The target was a DUF6916 domain-containing protein from Azospirillum.

Target sequence: MTELRALSSALFGPHLNTVFTMVSEEGLEIAATLVACNEHPRNTMRGTLRTAFDLLLECPAEEVPHFNGASFTISHPAVGSFGPVYVERINPATPAGADKAVFQIIFN

Starting nanobody (VHH) binder, numbered sequentially along the chain: QLQLVESGGGLVQAGGSMRLSCAASGTITIYMVGWHRQAPGKQRELVAKIYRDRTKLDDSVKGRFTISRDNTKNTVYLQMNSLKVEDTAVYYCAALDQIDLKWGYWGQGTQVTVSS

Co-folded model of the target and the binder:
Amino acid sequence: MTELRALSSALFGPHLNTVFTMVSEEGLEIAATLVACNEHPRNTMRGTLRTAFDLLLECPAEEVPHFNGASFTISHPAVGSFGPVYVERINPATPAGADKAVFQIIFN
Amino acid sequence: QLQLVESGGGLVQAGGSMRLSCAASGTITIYMVGWHRQAPGKQRELVAKIYRDRTKLDDSVKGRFTISRDNTKNTVYLQMNSLKVEDTAVYYCAALDQIDLKWGYWGQGTQVTVSS
Repeated sequence: MTELRALSSALFGPHLNTVFTMVSEEGLEIAATLVACNEHPRNTMRGTLRTAFDLLLECPAEEVPHFNGASFTISHPAVGSFGPVYVERINPATPAGADKAVFQIIFN
Repeated sequence: QLQLVESGGGLVQAGGSMRLSCAASGTITIYMVGWHRQAPGKQRELVAKIYRDRTKLDDSVKGRFTISRDNTKNTVYLQMNSLKVEDTAVYYCAALDQIDLKWGYWGQGTQVTVSS
């Protein structure tokens, strides 16, 4: 299990458009595709060892139960496992994604 | 809000069989549903769970209990075979809630009593 503070956006960039497995505390499993890895540079904060970033993942909306957010352990064959992390369900960014469940994970 | 109603409990002789039903007020197919039980003086424990086509049973009931779902009736079943006195408990149907995917929807419970 990889420590959360050791994760960086560079670890995930090579795996855009690949499937990650998210498993909730009660054992619900969601297969979701990594569709974005966005950096948020910090120019005023002391003590941050990495650039803040977020991940966006998605799957067909019909494949997941409704939820606002939950803690998941996340895995990928090339990245390994990390978590638990809070995963928030957000609205799709475009009308073309209206049938998708979109998930955001924020790393500060 | 999802409402869950258990039925089918009662008195049964050891070695017998019983089927519990959990009827839902909403579409059950999008929820993970679990059967829990609480014996007198014991903590509530998960016995079986189902999500889509995936099921899992506690080791204490494997080979004796089966969990299944009938989507046309919006109902989840717990088939209990080869019942033992230690299976005596109140059985609860529960589903994960949409807030944080914890067991947030609960039925009222149905008593199962296994006599020797």

All structures and binding effects here are model predictions, and experiments might show something different.

## Variant 1: R54Y, L101F, K102Q

The combination of R54Y, L101F and K102Q was strongly disfavored by the calculation relative to the starting design. Originally, binder Leu101 rested among target Leu28, Phe67, Ala70 and Phe72, binder Lys102 formed a salt bridge with target Glu25, and binder Arg54 only grazed target Glu29.

The variant could not be placed reliably on the target, so its contacts were unknown. A rigid phenyl ring may have crowded the hydrophobic patch, and neutral glutamine could not preserve a salt bridge, but no single mutation could be blamed.

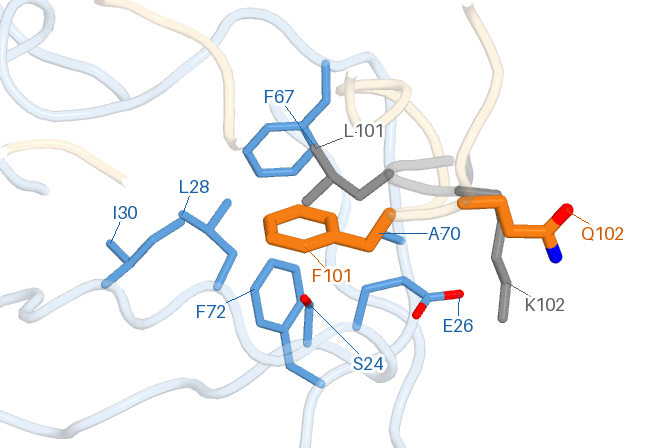
L101F and K102Q overlaid on the earlier pose, with old side chains gray, new ones orange and target residues, including Glu26, Leu28, Phe67 and Phe72, blue. Only one of the repeated predictions is pictured each time, with dashes for its possible hydrogen bonds; the text follows the consensus of the predictions, so the two can differ.

## Variant 2: I30W, Q98I, D100N

The calculation disfavored I30W, Q98I and D100N together. In the running best, binder Ile30 and Gln98 both leaned against target His66, and the Gln98 backbone hydrogen-bonded to that of target Asn68. Binder Asp100 only skimmed target Gly69 and Ala70. No dependable pose emerged, so it remained a guess that bulky tryptophan or branched isoleucine fitted poorly beside the histidine.

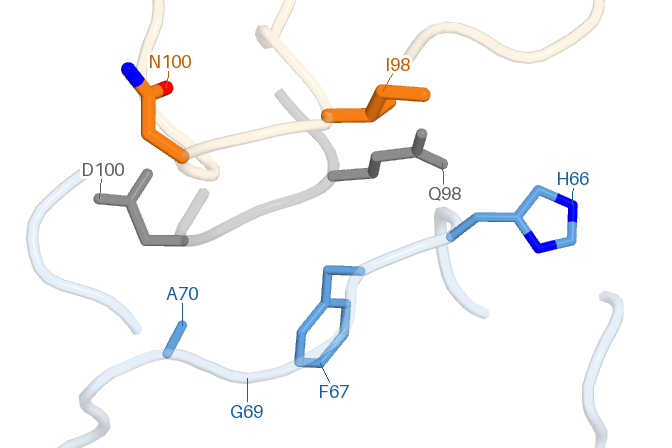
Q98I and D100N beside target His66, Phe67, Gly69 and Ala70.

## Variant 3: Y31F

Y31F alone was disfavored. It removed just a hydroxyl group from binder Tyr31, which had no persistent contact with the target. The variant's placement was uncertain, and the contacts did not explain the result.

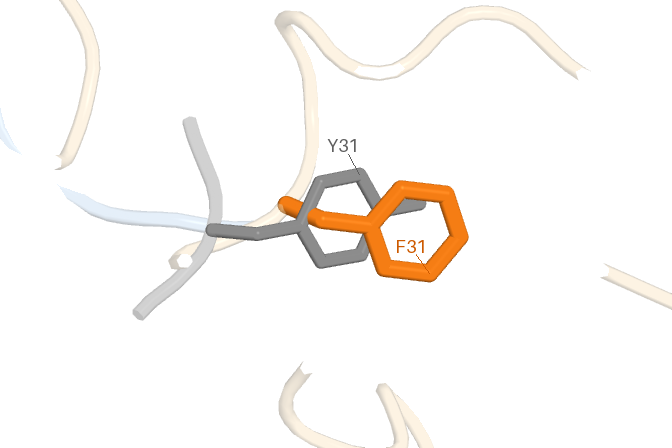
Y31F, with no target residue near enough to draw.

## Variant 4: Y51Q

Y51Q was favored by the calculation and became part of the running best. In CDR2, the binder's second antigen-binding loop, Tyr51 had lain against target Leu28 and Pro65 and hydrogen-bonded to the backbone of target Glu63. Gln51 kept the Leu28 contact but bonded to the backbone of target Glu29 instead.

Elsewhere, binder Met32 gained contacts with target Glu26 and Gly27, and binder Leu96 with target Leu28. Binder Gln98 lost its packing against target His66 and its backbone bond to Asn68, while binder Ile99 lost its backbone bond to target Gly69. The slimmer, flexible amide plausibly let the binder settle toward the target's Glu26 to Glu29 stretch.

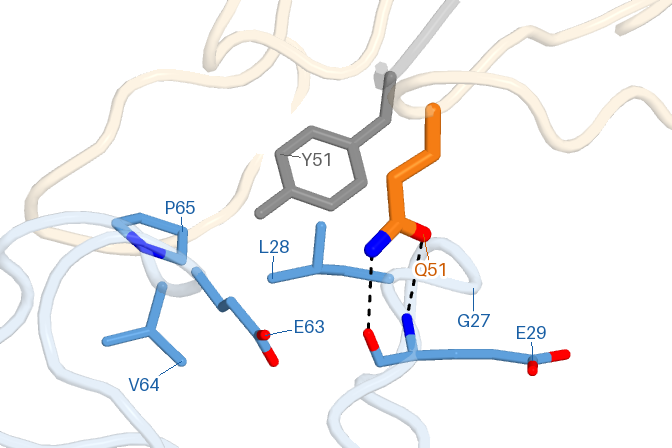
Y51Q among target Gly27, Leu28, Glu29, Glu63, Val64 and Pro65.

## Variant 5: Q98N

The calculation favored Q98N, which was carried forward with Y51Q. In the binder's CDR3 loop, Gln98 had by now been touching target Pro65 and hydrogen-bonding to the backbones of His66 and Phe67. Asn98 rested against His66 instead.

Binder Ile30 gained contacts with target Val64 and Pro65, and binder Ile99 gained a backbone bond to target Asn68, although binder Met32 lost touch with target Glu26. Keeping the amide on a side chain one carbon shorter may have let the neighboring residues fit this target loop more closely.

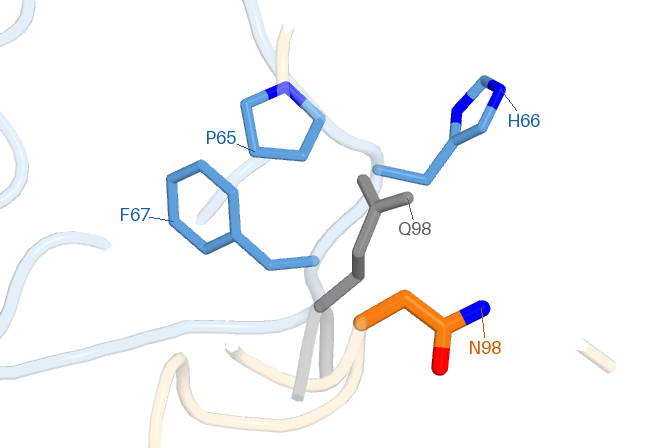
Q98N next to target Pro65, His66 and Phe67.

## Variant 6: I30D, M32L, K102R

Together, I30D, M32L and K102R were strongly disfavored. Binder Asp30 only brushed target Val64 and Pro65, where isoleucine had packed, and binder Leu32 kept target Leu28 but lost Gly27. Binder Arg102 did not retain the salt bridge to target Glu25, and a backbone bond between binder Ile99 and target Gly69 was lost. Placing a carboxylate near target Glu62 may have added charge repulsion, though the individual costs could not be separated.

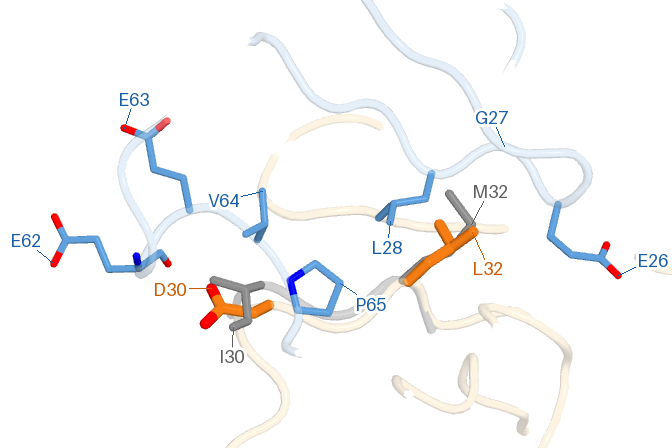
I30D and M32L with target Glu26 to Leu28 and Glu62 to Pro65.

## Variant 7: K102N

On its own, K102N was strongly disfavored by the calculation. Binder Lys102 had paired with target Glu25, and with asparagine there the model found no convincing pose. Asparagine lacks both the charge and the reach of lysine, so this single mutation suggested that the salt bridge was an important anchor.

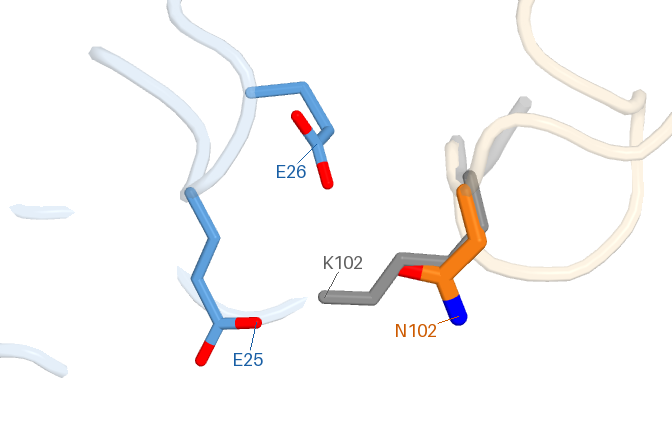
K102N near target Glu25 and Glu26.

## Variant 8: Y31F

Y31F, now in the binder carrying Y51Q and Q98N, was disfavored. Binder Phe31 reached target Pro65, whereas tyrosine had made no lasting contact. Aromatic rings often sit well against proline, so the new contact did not account for the outcome. An added contact need not improve a design.

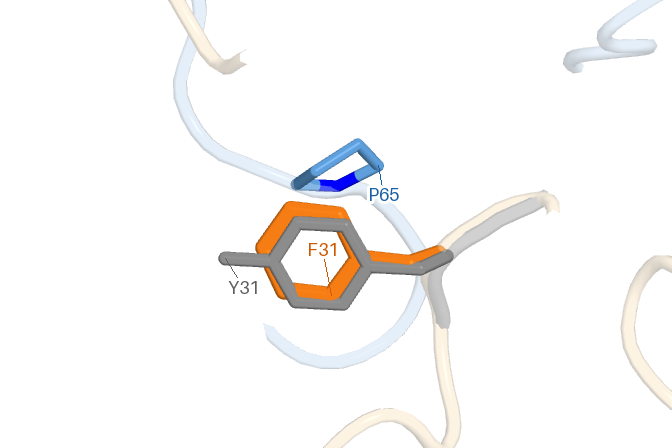
Y31F beside target Pro65.

## Variant 9: I30T, I99S, K102R

The calculation disfavored the set I30T, I99S and K102R. Binder Thr30 made only glancing contact with target Val64 and Pro65, and binder Ser99 lacked the backbone bonds that isoleucine had made with target Asn68 and Gly69. Binder Arg102 kept the salt bridge to target Glu25.

Binder Met32 regained target Glu26, and binder Asn98 added a backbone bond to target Phe67. These gains apparently did not offset the costs, which may have included looser packing by the smaller, polar side chains.

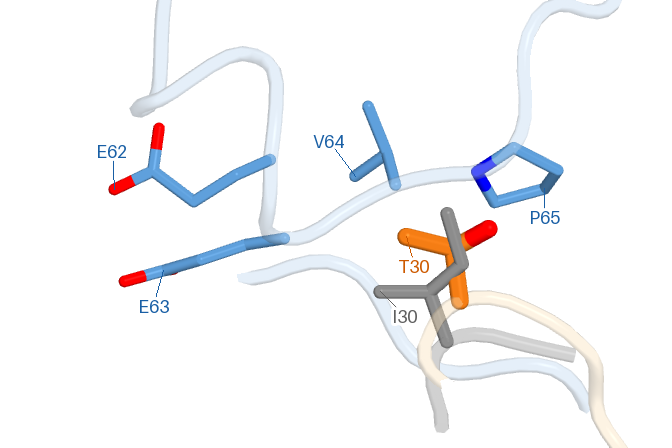
I30T facing target Glu62, Glu63, Val64 and Pro65.

## Variant 10: Y31L, L101I, K102L

A variant carrying Y31L, L101I and K102L was strongly disfavored. It gave no trustworthy pose. Leucine at binder position 102 could not pair with target Glu25, which might have been enough, given K102N. Isoleucine branches closer to the backbone than leucine and may also have disturbed the fit of binder position 101 against target Leu28, Phe67, Ala70 and Phe72. Binder Tyr31 had no stable contact to lose.

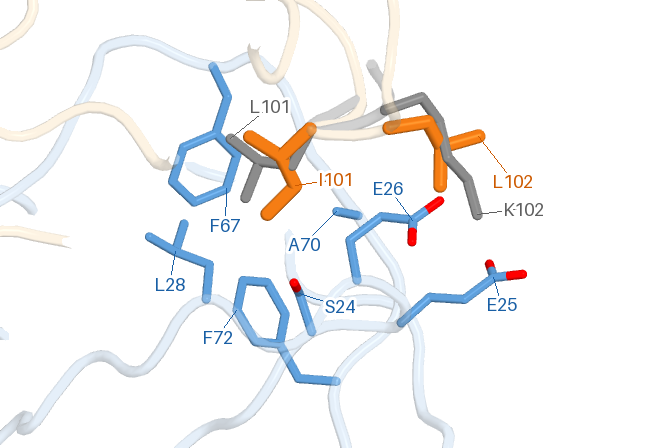
L101I and K102L with target residues including Glu25, Leu28, Phe67 and Phe72.

## Variant 11: L57Y

L57Y was neither favored nor disfavored, and the running best stayed as it was. Neither side chain at binder position 57 made sustained contact with the target, which probably explained the tolerance.

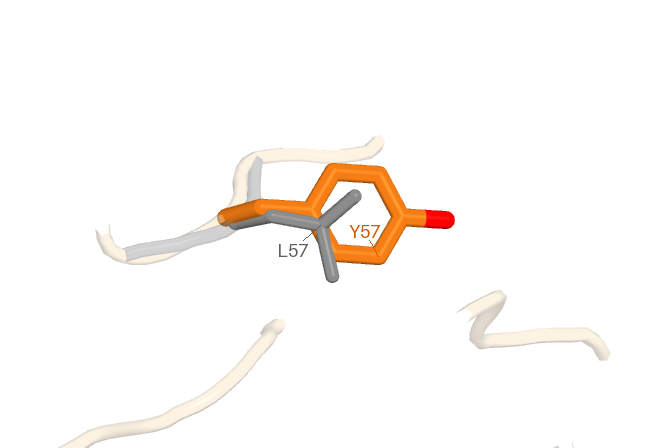
L57Y, with no target residue within drawing range.

## Variant 12: K102R

Taken alone, K102R was disfavored by the calculation. Binder Lys102 had formed a salt bridge with target Glu25, while Arg102 bridged to both Glu25 and Glu26, so the contacts gave no evident reason for the decline. Perhaps arginine's broad, flat guanidinium group suited this acidic loop less well than lysine's compact amine.

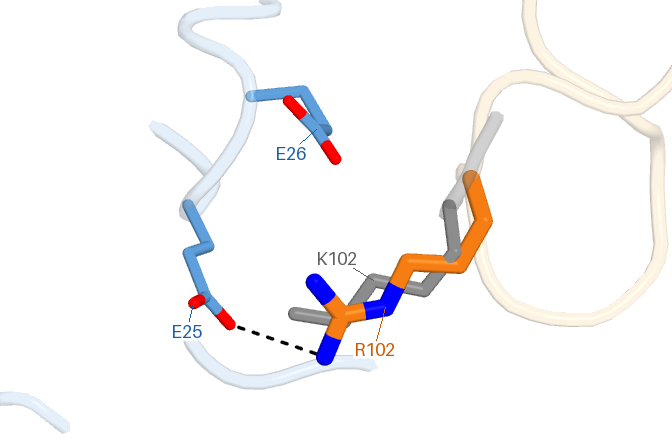
K102R alongside target Glu25 and Glu26.

## Variant 13: M32Y, Q51V, D100M

Combining M32Y, Q51V and D100M gave a strongly disfavored variant. Its position on the target was unresolved. In the running best, binder Met32 lay against target Gly27 and Leu28, while binder Gln51 touched Leu28 and Glu29 and bonded to the Glu29 backbone. Valine's side chain could not make that bond, and tyrosine may have been too bulky to replace flexible methionine. Binder Asp100 had been peripheral, but a cost there could not be excluded.

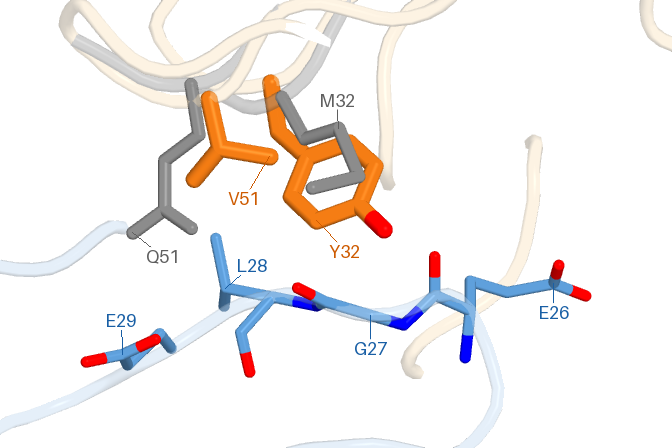
M32Y and Q51V overlaid on the earlier pose, with target Glu26, Gly27, Leu28 and Glu29.

## Variant 14: Y31F, I99P, D100T

Together, Y31F, I99P and D100T were favored, and all three entered the running best. Unlike the tyrosine, binder Phe31 nestled against target Glu63, Val64 and Pro65. Binder Pro99, which has no backbone NH to donate, lost the bonds to target Asn68 and Gly69, and binder Thr100 made no consistent contact.

Binder Ile30 left target Val64 and Pro65, and binder Asn98 shifted from target His66 to Pro65. Binder Met32 gained contact with target Glu26, as did binder Arg54 with target Glu29.

Y31F alone had been disfavored in this same background, so one or both of its partners mattered. Proline may have stiffened CDR3 in a shape that let the phenyl ring settle, but no variant isolated that effect.

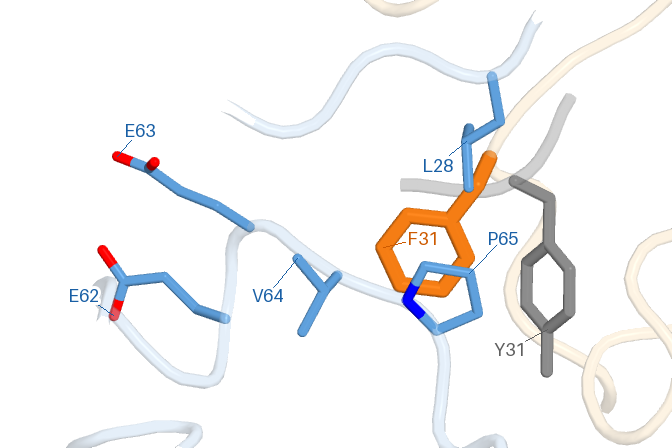
Y31F with target Leu28 and Glu62 to Pro65.

## Variant 15: N98V

The calculation strongly disfavored N98V. Binder Val98 kept asparagine's contact with target Pro65 and added His66, and binder Lys49 gained a hydrogen bond to the backbone of target Gly27. However, binder Leu101 lost contact with target Pro65. The branched, nonpolar valine may have distorted CDR3, although these modest contact changes did not explain so large a drop.

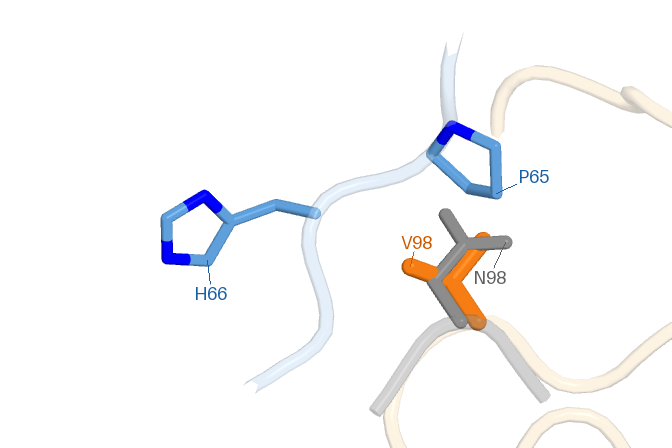
N98V beside target Pro65 and His66.

## Variant 16: L57Y

L57Y, applied to the updated running best, left the calculation essentially indifferent and was not kept. Binder position 57 again stayed clear of the target with either side chain.

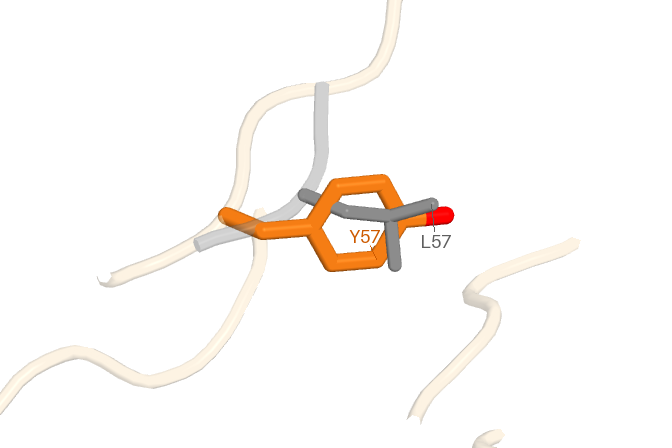
L57Y, with no target residue close enough to show.

## What the predictions favored

The best design overall carried Y31F, Y51Q, Q98N, I99P and D100T. It was strongly favored over the start, and its interface was predicted with moderate confidence.

Final sequence: QLQLVESGGGLVQAGGSMRLSCAASGTITIFMVGWHRQAPGKQRELVAKIQRDRTKLDDSVKGRFTISRDNTKNTVYLQMNSLKVEDTAVYYCAALDNPTLKWGYWGQGTQVTVSS

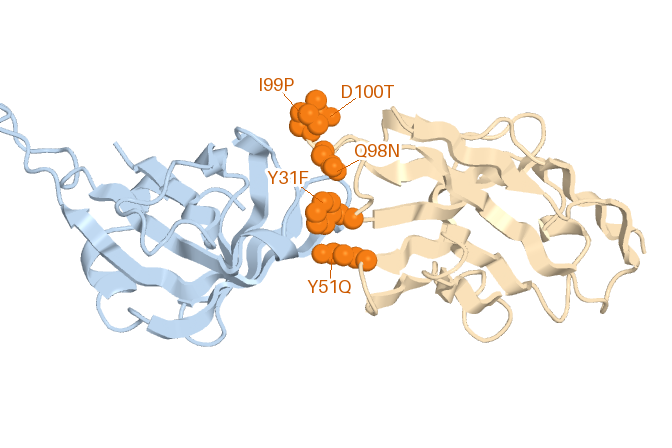
The whole final complex, with the target pale blue, the binder pale orange and side chains that differ from the start as orange spheres.

The predictions favored a hydrophobic center with polar anchors beside it. Binder Leu101 lay against target Leu28, Pro65, Phe67, Ala70 and Phe72, with binder Met32 and Leu96 also covering Leu28. At the acidic edge, binder Lys102 paired with target Glu25, binder Trp103 hydrogen-bonded to target Glu26, and binder Arg54 formed a salt bridge with target Glu29.

Single mutations gave the clearest preferences on the binder: lysine at 102, a glutamine at 51 able to reach the target Glu29 backbone, and a short amide at 98. Phenylalanine at 31 was favored only in company with Pro99 and Thr100, while position 57 accepted leucine and tyrosine alike.

The predictions argued against removing the charge of binder Lys102, exchanging it for arginine, or putting valine at 98. Replacing binder Ile30, Met32 or Leu101 also looked risky, though those mutations appeared only in combinations.